# Reshaping a minibinder against a LuxR family regulator

The starting design is a helical minibinder of 83 residues, modelled against a LuxR family transcriptional regulator. All structures and binding outcomes here come from computation, not from experiment.

Target sequence: MTITGPETIKRTAGQPGVLPTWRQLQVLSGVARGYKNVEIAGHLHVARPTVQRHVDRLGKSLGTGERAQMVAIGYERGWLARLSPEPREWVVLTGRCQDVLRLIADGKSNEQIADELYVSVNTVKSHVRRILNVLQARHRAHAVALAYQHGHLRRRPGPPPDRRGPGGTA

Starting binder: MNEGERIAELYAKLIAEAPEEEQEGLVIDFMYAMAEYPEMPAEVFESFVNALQKLPKGEAAVQHILNFFKEQLEDERKRKAAQ

Here is the predicted structure of the unmutated complex.
């Protein structure tokens, strides 16, 4: 099954044009591994509030408060490319679960997803639970990471080069 | 010289010699390599900054990278001083 998806849209990430700090990258990598703040803090030998401050600063830089979207942006910008894929059996997500997963990666709440897909919030919650179960993910952000690692979400190409050589579009 | 410092010097050279479009990826690679040494980030950042400062400067992007890590080094020093 070939999925092209709506990955040509990048507006939700803002455009800070900057790299994460070293601490922000460590924390984001832990979130992408499915770790909670306490686990990340233990791995980094820092206090839990320090982990939350790094998440908050990264979120401000990226224009999102949603960890799942921070992970998605990290994959889209190539920051997380060095994380080895976690072993998982190959699975197929249904079309609706695929739609929900993309919207999670775009930083949408369950309410926003329900509005966008014209379903109840309880239906969205059921899809989220299925996504977590099928991907063996610990939380939404981990599901997004596993999705990029295993091809359920695909990194979108950067802005296309100019098409007419110097100065043109694609 | 410890392993983290050796890696920092290697990456400073790689970044300074790379085409501009590859430099961001090498910075990310360096930061992943440094995840193995969480207990000594200030020394590693300092080694990177010192090594990069000693190399020929030619590109604004290299200067930007230098400033990026100098700011992080200063933040780590301020955090320690506030303890």
């Amino acid at each position: 099954m070939t999925i092209t998806g709506p990955e040509t849209i990048k507006r939700t990430a803002g455009q800070p044009g900057v790299l994460p700090t070293w601490r922000q990258l460590q924390v984001l990598s832990g979130v992408a591994r499915g770790y909670k703040n306490v686990e990340i803090a233990g791995h980094l030998h820092v206090a839990r509030p320090t982990v939350q401050r790094h998440v908050d600063r990264l979120g401000k830089s990226l224009g999102t408060g949603e960890r799942a979207q921070m992970v998605a942006i990290g994959y889209e910008r190539g920051w997380l490319a060095r994380l080895s894929p976690e072993p998982r059996e190959w699975v197929v997500l249904t079309g609706r679960c695929q739609d929900v997963l993309r919207l999670i990666a775009d930083g949408k709440s369950n309410e926003q997803i329900a509005d966008e897909l014209y379903v109840s919030v309880n239906t969205v919650k059921s899809h989220v639970r299925r996504i977590l179960n099928v991907l063996q993910a610990r939380h939404r952000a981990h599901a997004v990471a596993l999705a990029y690692q295993h091809g359920h979400l695909r990194r979108r190409p950067g802005p296309p080069p100019d098409r007419r050589g110097p100065g043109g579009t694609a | 010289m410890n392993e983290g410092e050796r890696i920092a010097e290697l990456y400073a050279k790689l970044i300074a010699e790379a085409p501009e479009e590859e430099q961001e990826g090498l910075v990310i690679d360096f930061m992943y390599a440094m995840a193995e040494y969480p207990e000594m980030p200030a020394e590693v950042f300092e080694s990177f900054v010192n090594a990069l400062q000693k190399l020929p400067k030619g590109e604004a992007a290299v200067q930007h990278i230098l400033n990026f890590f100098k700011e992080q080094l200063e933040d780590e020093r301020k955090r320690k001083a506030a303890q």

The binder's second helix lies along a largely hydrophobic patch formed by the target's Leu19, Pro20, Trp22, Leu25 and Trp79. Its third helix also meets the target's Trp22, while its fourth covers the target's Leu19 and Thr21. Salt bridges join binder Asp29 to target Arg82, and binder Glu76 to target Arg23.

Each mutant carries replacements in the binder and is compared with the reference, the best design up to that point.

## Glu24→Asp, Asp29→Asn and Pro41→Thr

What do three modest replacements do together? Predicted affinity decreases sharply, and the mutant cannot be placed reliably on the target.

In the reference, Glu24 rests on the target's Leu19 and Pro41 on its Trp22. Aspartate has less reach, threonine lacks proline's ring, and asparagine cannot keep the salt bridge to the target's Arg82. Any of these could contribute.

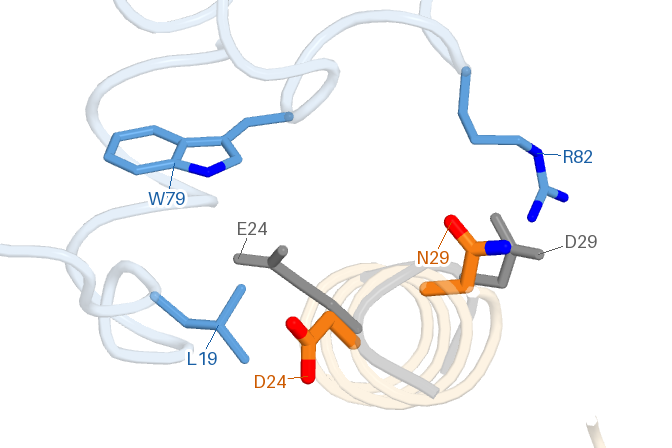
Asp29→Asn and Glu24→Asp overlaid on the reference pose near target Leu19, Trp79 and Arg82, with old side chains gray, new ones orange and target residues blue. The close-ups each come from a single predicted structure, whose polar contacts are dashed; a bond that most other predictions lack is treated as absent in the text.

## Pro38→Ser and Pro41→Ala

How does the binder fare with two fewer prolines? It is predicted to bind far more weakly, with no dependable pose.

Pro38, in a loop, only grazes the target's Trp22, whereas Pro41 sits against it. Proline restricts the backbone, so these replacements may loosen the turn into helix 3 as well as remove nonpolar surface.

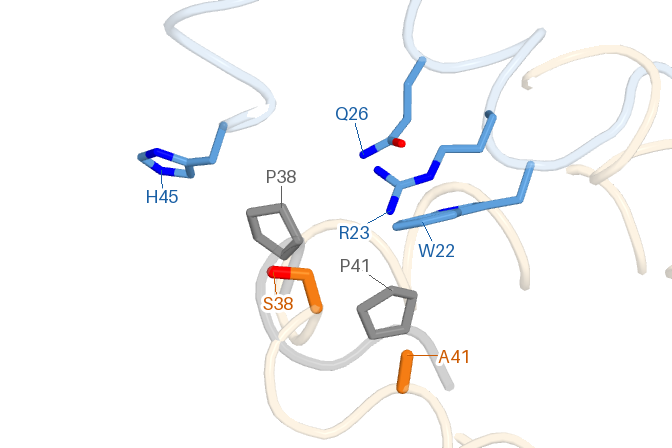
Pro41→Ala and Pro38→Ser on the reference pose, near target Trp22 and Gln26.

## Met31→Lys, Glu39→Asp and Phe45→Leu

Where does this trio leave the design? It is far inferior by the score, and its position is uncertain.

Met31 normally lies against the target's Trp22 and Leu25, an awkward place for lysine's charge. Phe45 also touches that tryptophan, while loop residue Glu39 has no lasting contact. Burying a charge is a plausible cause, though it is not tested alone.

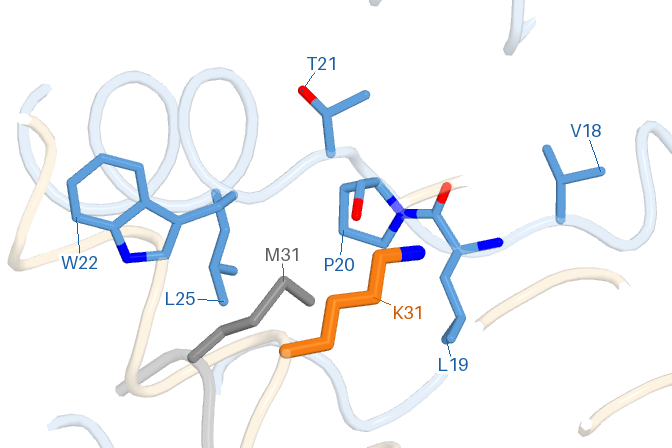
Met31→Lys on the reference pose, beside target Trp22 and Leu25.

## Ile28→Ala, Met31→Glu and Pro41→Ile

What follows from changing size and charge at once? Predicted affinity falls steeply, and no clear binding mode emerges.

Ile28 spans the target's Leu19, Pro20, Leu25 and Trp79, a surface alanine is too small to cover. Glutamate brings charge to the nonpolar surroundings of position 31, and isoleucine alters the shape that Pro41 presents to the target's Trp22.

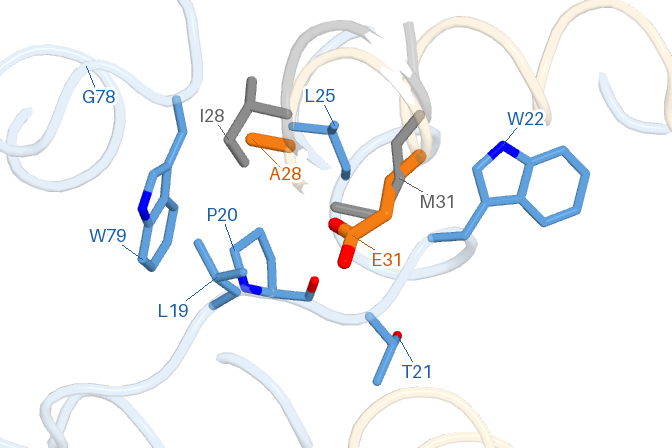
Ile28→Ala and Met31→Glu on the reference pose, near target Pro20, Trp22, Leu25 and Trp79.

## Met34→Ile, Phe45→Pro and Phe68→Gly

What happens with replacements in three different helices? The mutant is predicted to bind much more weakly and has no settled placement.

Met34 and Phe45 both meet the target's Trp22, and Phe68 covers its Leu19 and Thr21. Glycine removes that cover entirely. Proline and glycine also tend to destabilize helices, so the fold itself may suffer.

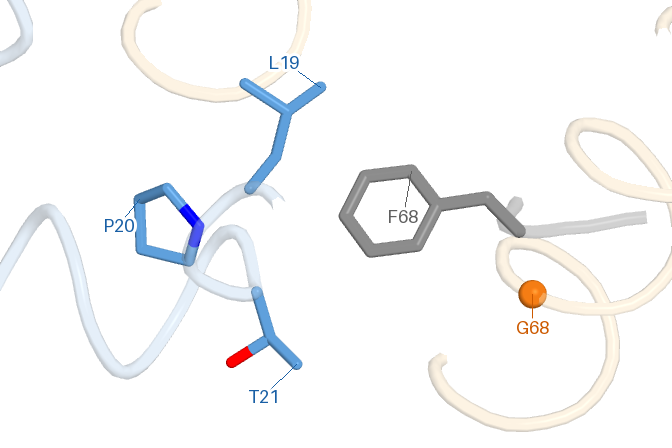
Phe68→Gly on the reference pose, facing target Leu19 and Thr21.

## Glu24→Phe and Gln72→Leu

How do two hydrophobic replacements compare with the polar originals? They are far inferior by the score, leaving the pose undetermined.

Gln72 hydrogen-bonds to the backbone of the target's Trp22, which a leucine side chain cannot do. Phenylalanine might seem a natural neighbour for the target's Leu19, but its rigid ring may not fit where Glu24 does.

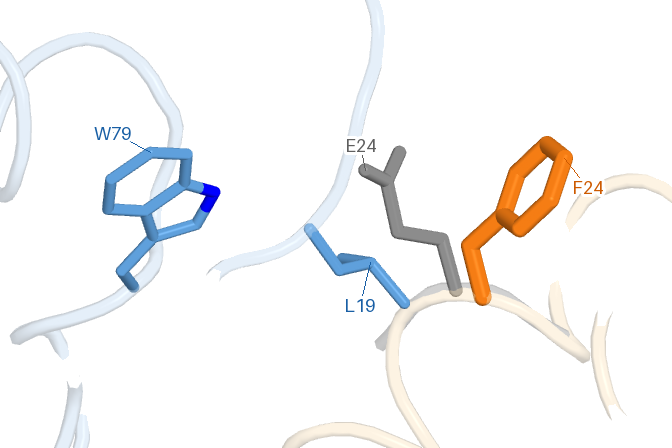
Glu24→Phe on the reference pose, near target Leu19 and Trp79.

## Met31→Val and Glu76→Trp

What comes of shrinking one side chain and enlarging another? Predicted affinity drops heavily, without a trustworthy complex.

Valine is shorter than methionine and may fall short of the target's Trp22 and Leu25. Tryptophan gives up the charge that pairs Glu76, on helix 4, with the target's Arg23.

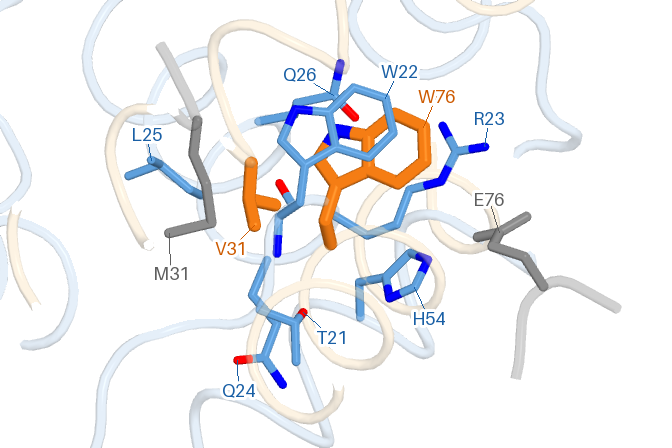
Met31→Val and Glu76→Trp on the reference pose, near target Trp22, Arg23 and Leu25.

## Glu24→Phe, Ile28→Phe and Asp29→Asn

How does helix 2 respond to two rings and an amide? Much weaker binding is predicted, and the docking is unresolved.

The two rings sit one turn apart and could crowd the target's Leu19, which both original residues touch. Asparagine again removes the charge facing the target's Arg82.

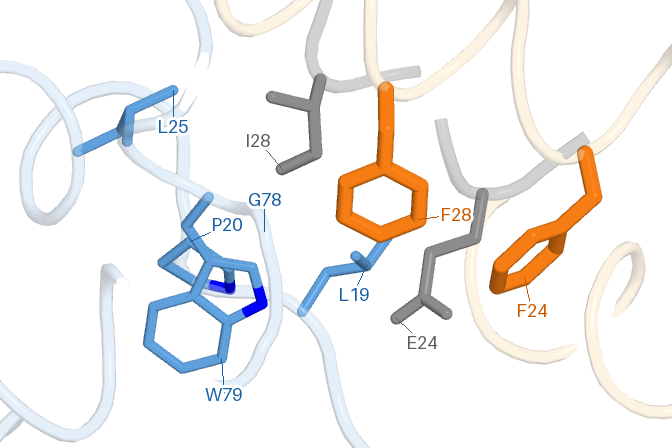
Ile28→Phe and Glu24→Phe on the reference pose, around target Leu19, Pro20 and Trp79.

## Glu24→Leu and Ala35→Ile

What about aliphatic replacements on the same helix? This mutant is far inferior by the score and lacks a convincing pose.

Leucine removes the polar tip of Glu24, beside the target's Leu19. Ala35 only brushes the target's Trp22 and Gln26, but a light contact need not mean there is room for isoleucine.

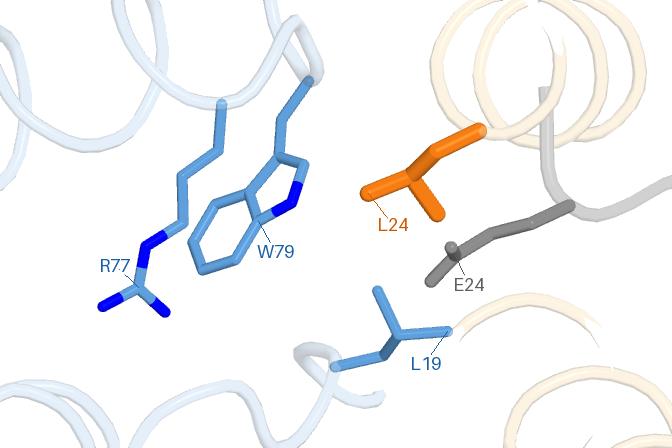
Glu24→Leu near target Leu19, Arg77 and Trp79.

## Met31→Phe, Phe45→Ser and Phe68→Gly

What is the effect of adding one phenylalanine and removing two? Predicted affinity decreases greatly, and no orientation is well supported.

The binder loses rings that meet the target's Trp22, Leu19 and Thr21. The new ring at position 31 may be too rigid for the space methionine occupies.

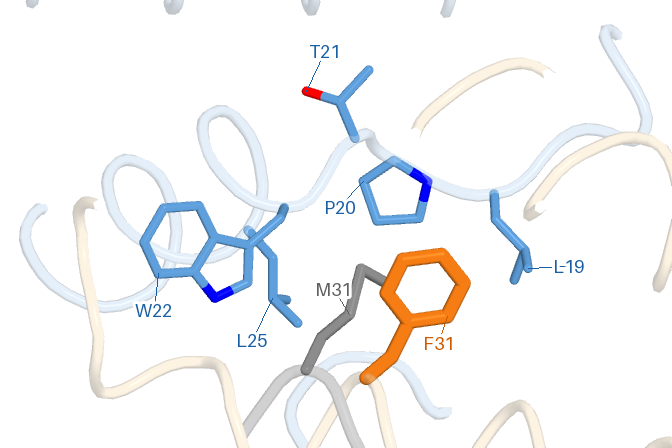
Met31→Phe on the reference pose, near target Thr21, Trp22 and Leu25.

## Tyr11→Phe and Met31→Phe

Does a different partner change how Met31→Phe fares? The mutant is again predicted to bind far more weakly, with no reliable placement.

Tyr11, on helix 1, has no persistent target contact and loses only a hydroxyl. That points toward a poor fit of Phe31 against the target's Trp22 and Leu25, although an effect of Phe11 on the fold remains possible.

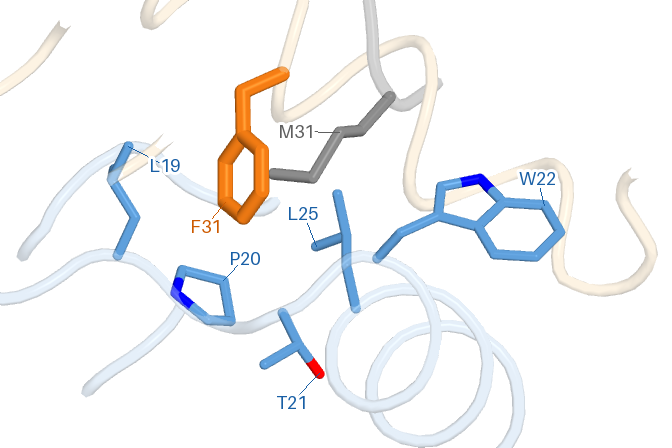
Met31→Phe overlaid on the reference pose, with target Pro20, Trp22 and Leu25.

## Asp29→Asn and Ala35→Phe

How does one less charge combine with one more ring? The result is far inferior by the score, and the binding mode is unclear.

The salt bridge to the target's Arg82 is no longer possible, and phenylalanine may crowd its Trp22 and Gln26. Asn29 never appears alone, so its share is unknown.

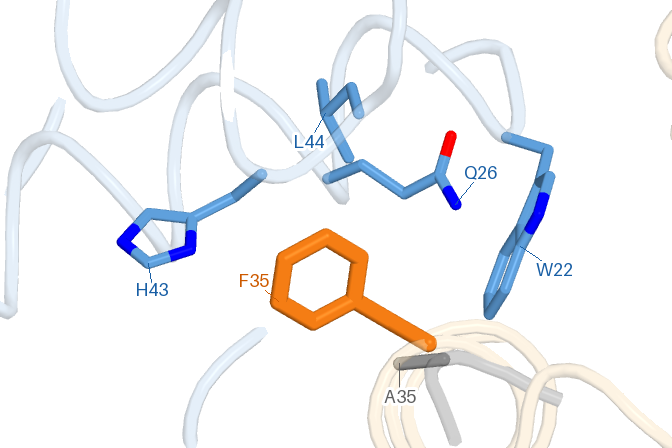
Ala35→Phe near target Trp22 and Gln26.

## Phe45→Tyr and Phe68→Tyr

What difference do two hydroxyl groups make? Predicted affinity decreases by a wide margin, with no credible pose.

The original rings lie against the target's Trp22 and its Leu19 and Thr21, respectively. A hydroxyl lengthens each ring and needs a hydrogen-bond partner if buried, which either site may fail to provide.

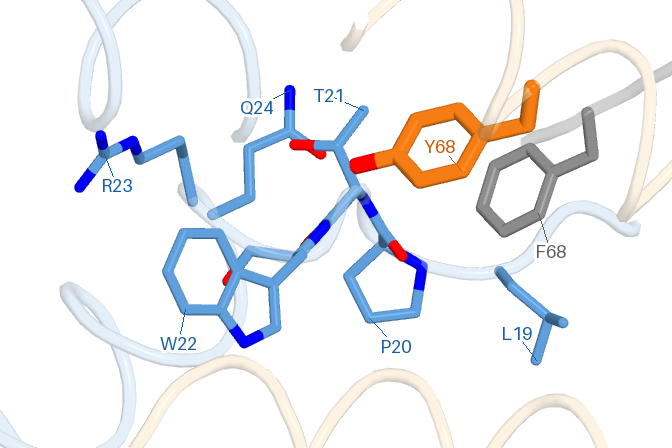
Phe68→Tyr on the reference pose, near target Leu19, Pro20 and Thr21.

## Met40→Gln, His64→Glu and Phe68→His

What do three polar replacements bring? The mutant is predicted to bind more tightly and becomes the reference, carrying all three forward.

His68, on helix 4, keeps phenylalanine's contacts with the target's Leu19 and Thr21 and adds a hydrogen bond to the backbone of its Pro20. A compact ring with a polar nitrogen appears to suit this spot. Positions 40 and 64 make no regular target contact before or after, but could act indirectly, so His68 cannot take sole credit.

Elsewhere, Glu24 gains a hydrogen bond to the target's Trp79, and Met31 reaches its Thr21. Ile28 loses touch with the target's Leu19, and Tyr32 loses a hydrogen bond to its Ser29.

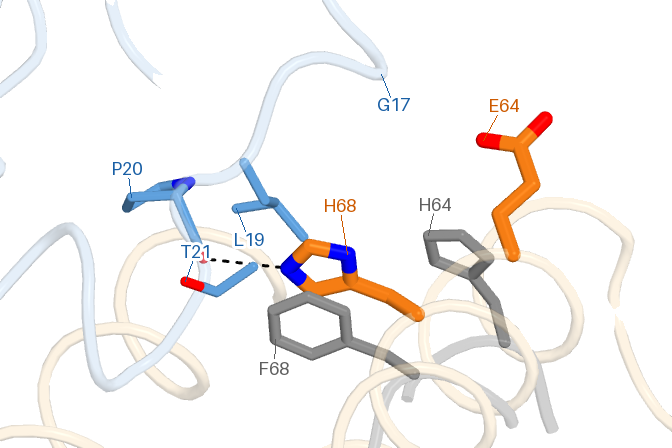
Phe68→His and His64→Glu, with target Leu19, Pro20 and Thr21.

## Phe45→Leu and Pro56→Asn

How does this pair fare in the updated design? It is superior by the score, so both replacements join the reference.

Leu45, on helix 3, only skims the target's Trp22, where phenylalanine made firm contact. Loop position 56 has no sustained target contact either way. These contacts do not explain the gain. They do suggest that Leu45 need not have caused the earlier decline with Lys31 and Asp39, although the background now differs.

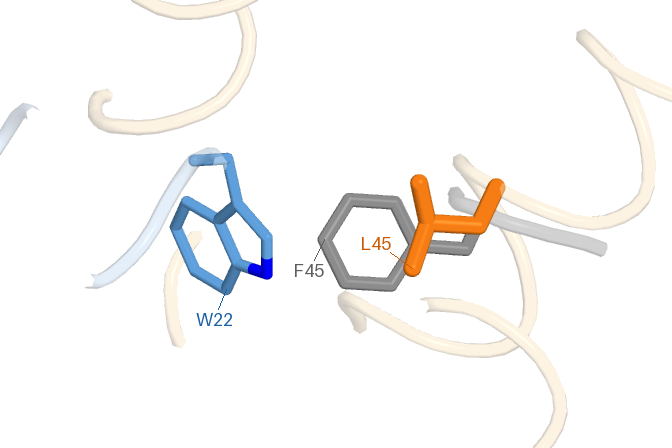
Phe45→Leu beside target Trp22.

## Glu20→Met, Ile28→Leu and Tyr32→Leu

What happens when helix 2 takes a methionine and two leucines? Predicted affinity decreases, and the reference stands.

Leu32 still meets the target's Leu25, but loses tyrosine's contact with its Arg82 and the hydrogen bond to its Trp79 backbone. Leu28 adds the target's Leu19 to the existing Pro20 and Trp79 contacts, and Met20 just reaches its Arg11.

The binder also shifts. Pro38 now meets the target's His45 and Gln72 its Trp22, while Met31 and His68 slip off its Thr21. Losing the tyrosine anchor may contribute to this movement.

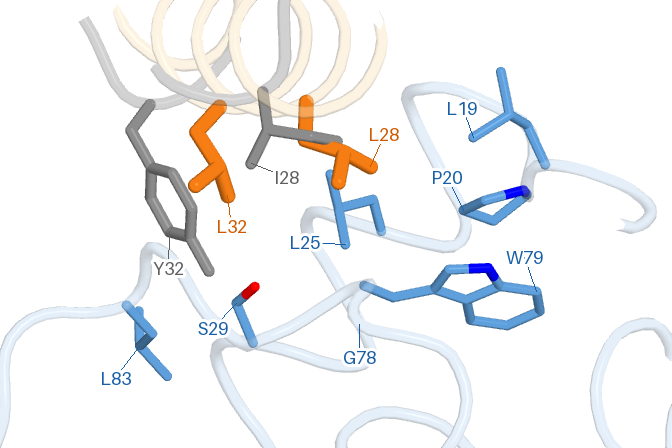
Ile28→Leu and Tyr32→Leu, with target Leu19, Pro20, Leu25 and Trp79.

## Ile28→Met and Tyr32→Trp

How do a longer chain and a larger ring perform? The mutant is predicted to bind far more weakly.

Yet Met28 adds contacts with the target's Leu19 and Leu25. Trp32 keeps tyrosine's contacts, including the backbone hydrogen bond, and also reaches the target's Ser29, Leu80 and Leu83. The contacts offer no explanation, but they show that touching more of the target does not guarantee a better prediction.

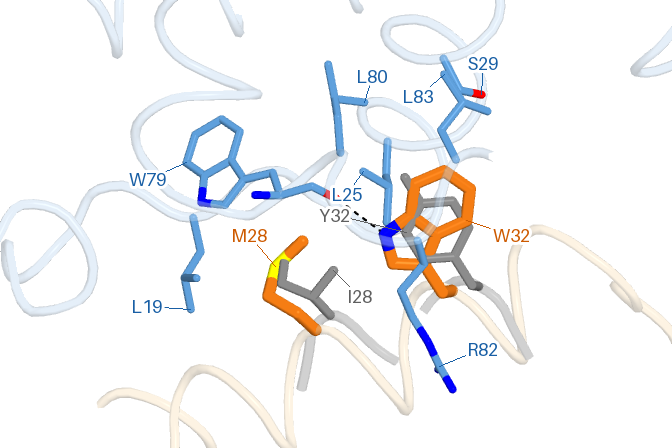
Tyr32→Trp and Ile28→Met, with target Leu25, Trp79, Arg82 and Leu83.

## Glu21→Asn, Ile28→Tyr and Gln72→Met

What results from changing helices 2 and 4 together? The mutant is far inferior by the score and cannot be positioned with certainty.

Asparagine shortens and neutralizes Glu21, which lies against the target's Arg164. Tyrosine may be too bulky between the target's Pro20 and Trp79, and methionine cannot reproduce Gln72's hydrogen bond to its Trp22 backbone.

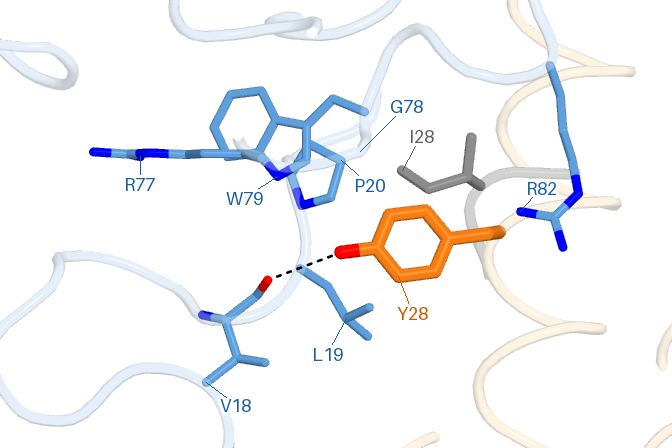
Ile28→Tyr on the reference pose, near target Leu19, Pro20 and Trp79.

## The resulting design

The best design carries Met40→Gln, Phe45→Leu, Pro56→Asn, His64→Glu and Phe68→His. It is far superior to the start by the score, and its interface is predicted with confidence.

Final binder: MNEGERIAELYAKLIAEAPEEEQEGLVIDFMYAMAEYPEQPAEVLESFVNALQKLNKGEAAVQEILNHFKEQLEDERKRKAAQ

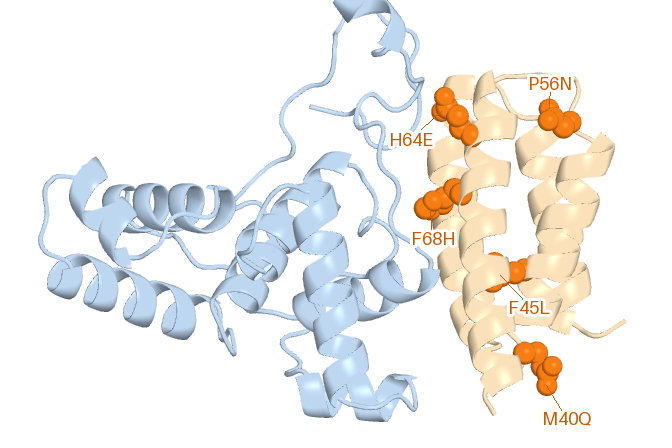
The final complex, with the target pale blue, the binder pale orange and the side chains that differ from the start as orange spheres.

## What this target wants from a binder

The predictions favor moderately sized nonpolar side chains at the centre: Ile28 against the target's Pro20 and Trp79, Met31 across its Pro20 to Trp22 stretch and Leu25, and Met34 and Pro41 against its Trp22. Position 35 stays small, and leucine suffices at 45.

Around this centre, they favor well-placed polar groups. Tyr32, His68 and Gln72 hydrogen-bond to the target's backbone at Trp79, Pro20 and Trp22, respectively. Glu24 hydrogen-bonds to the target's Trp79, while Asp29 and Glu76 pair with its Arg82 and Arg23.

The predictions disfavor mutants with charge at 31, added rings at 24, 28, 31 or 35, glycine at 68, or hydrophobic substitutes for the polar anchors. Because every mutant combines replacements, these preferences remain inferences about individual positions.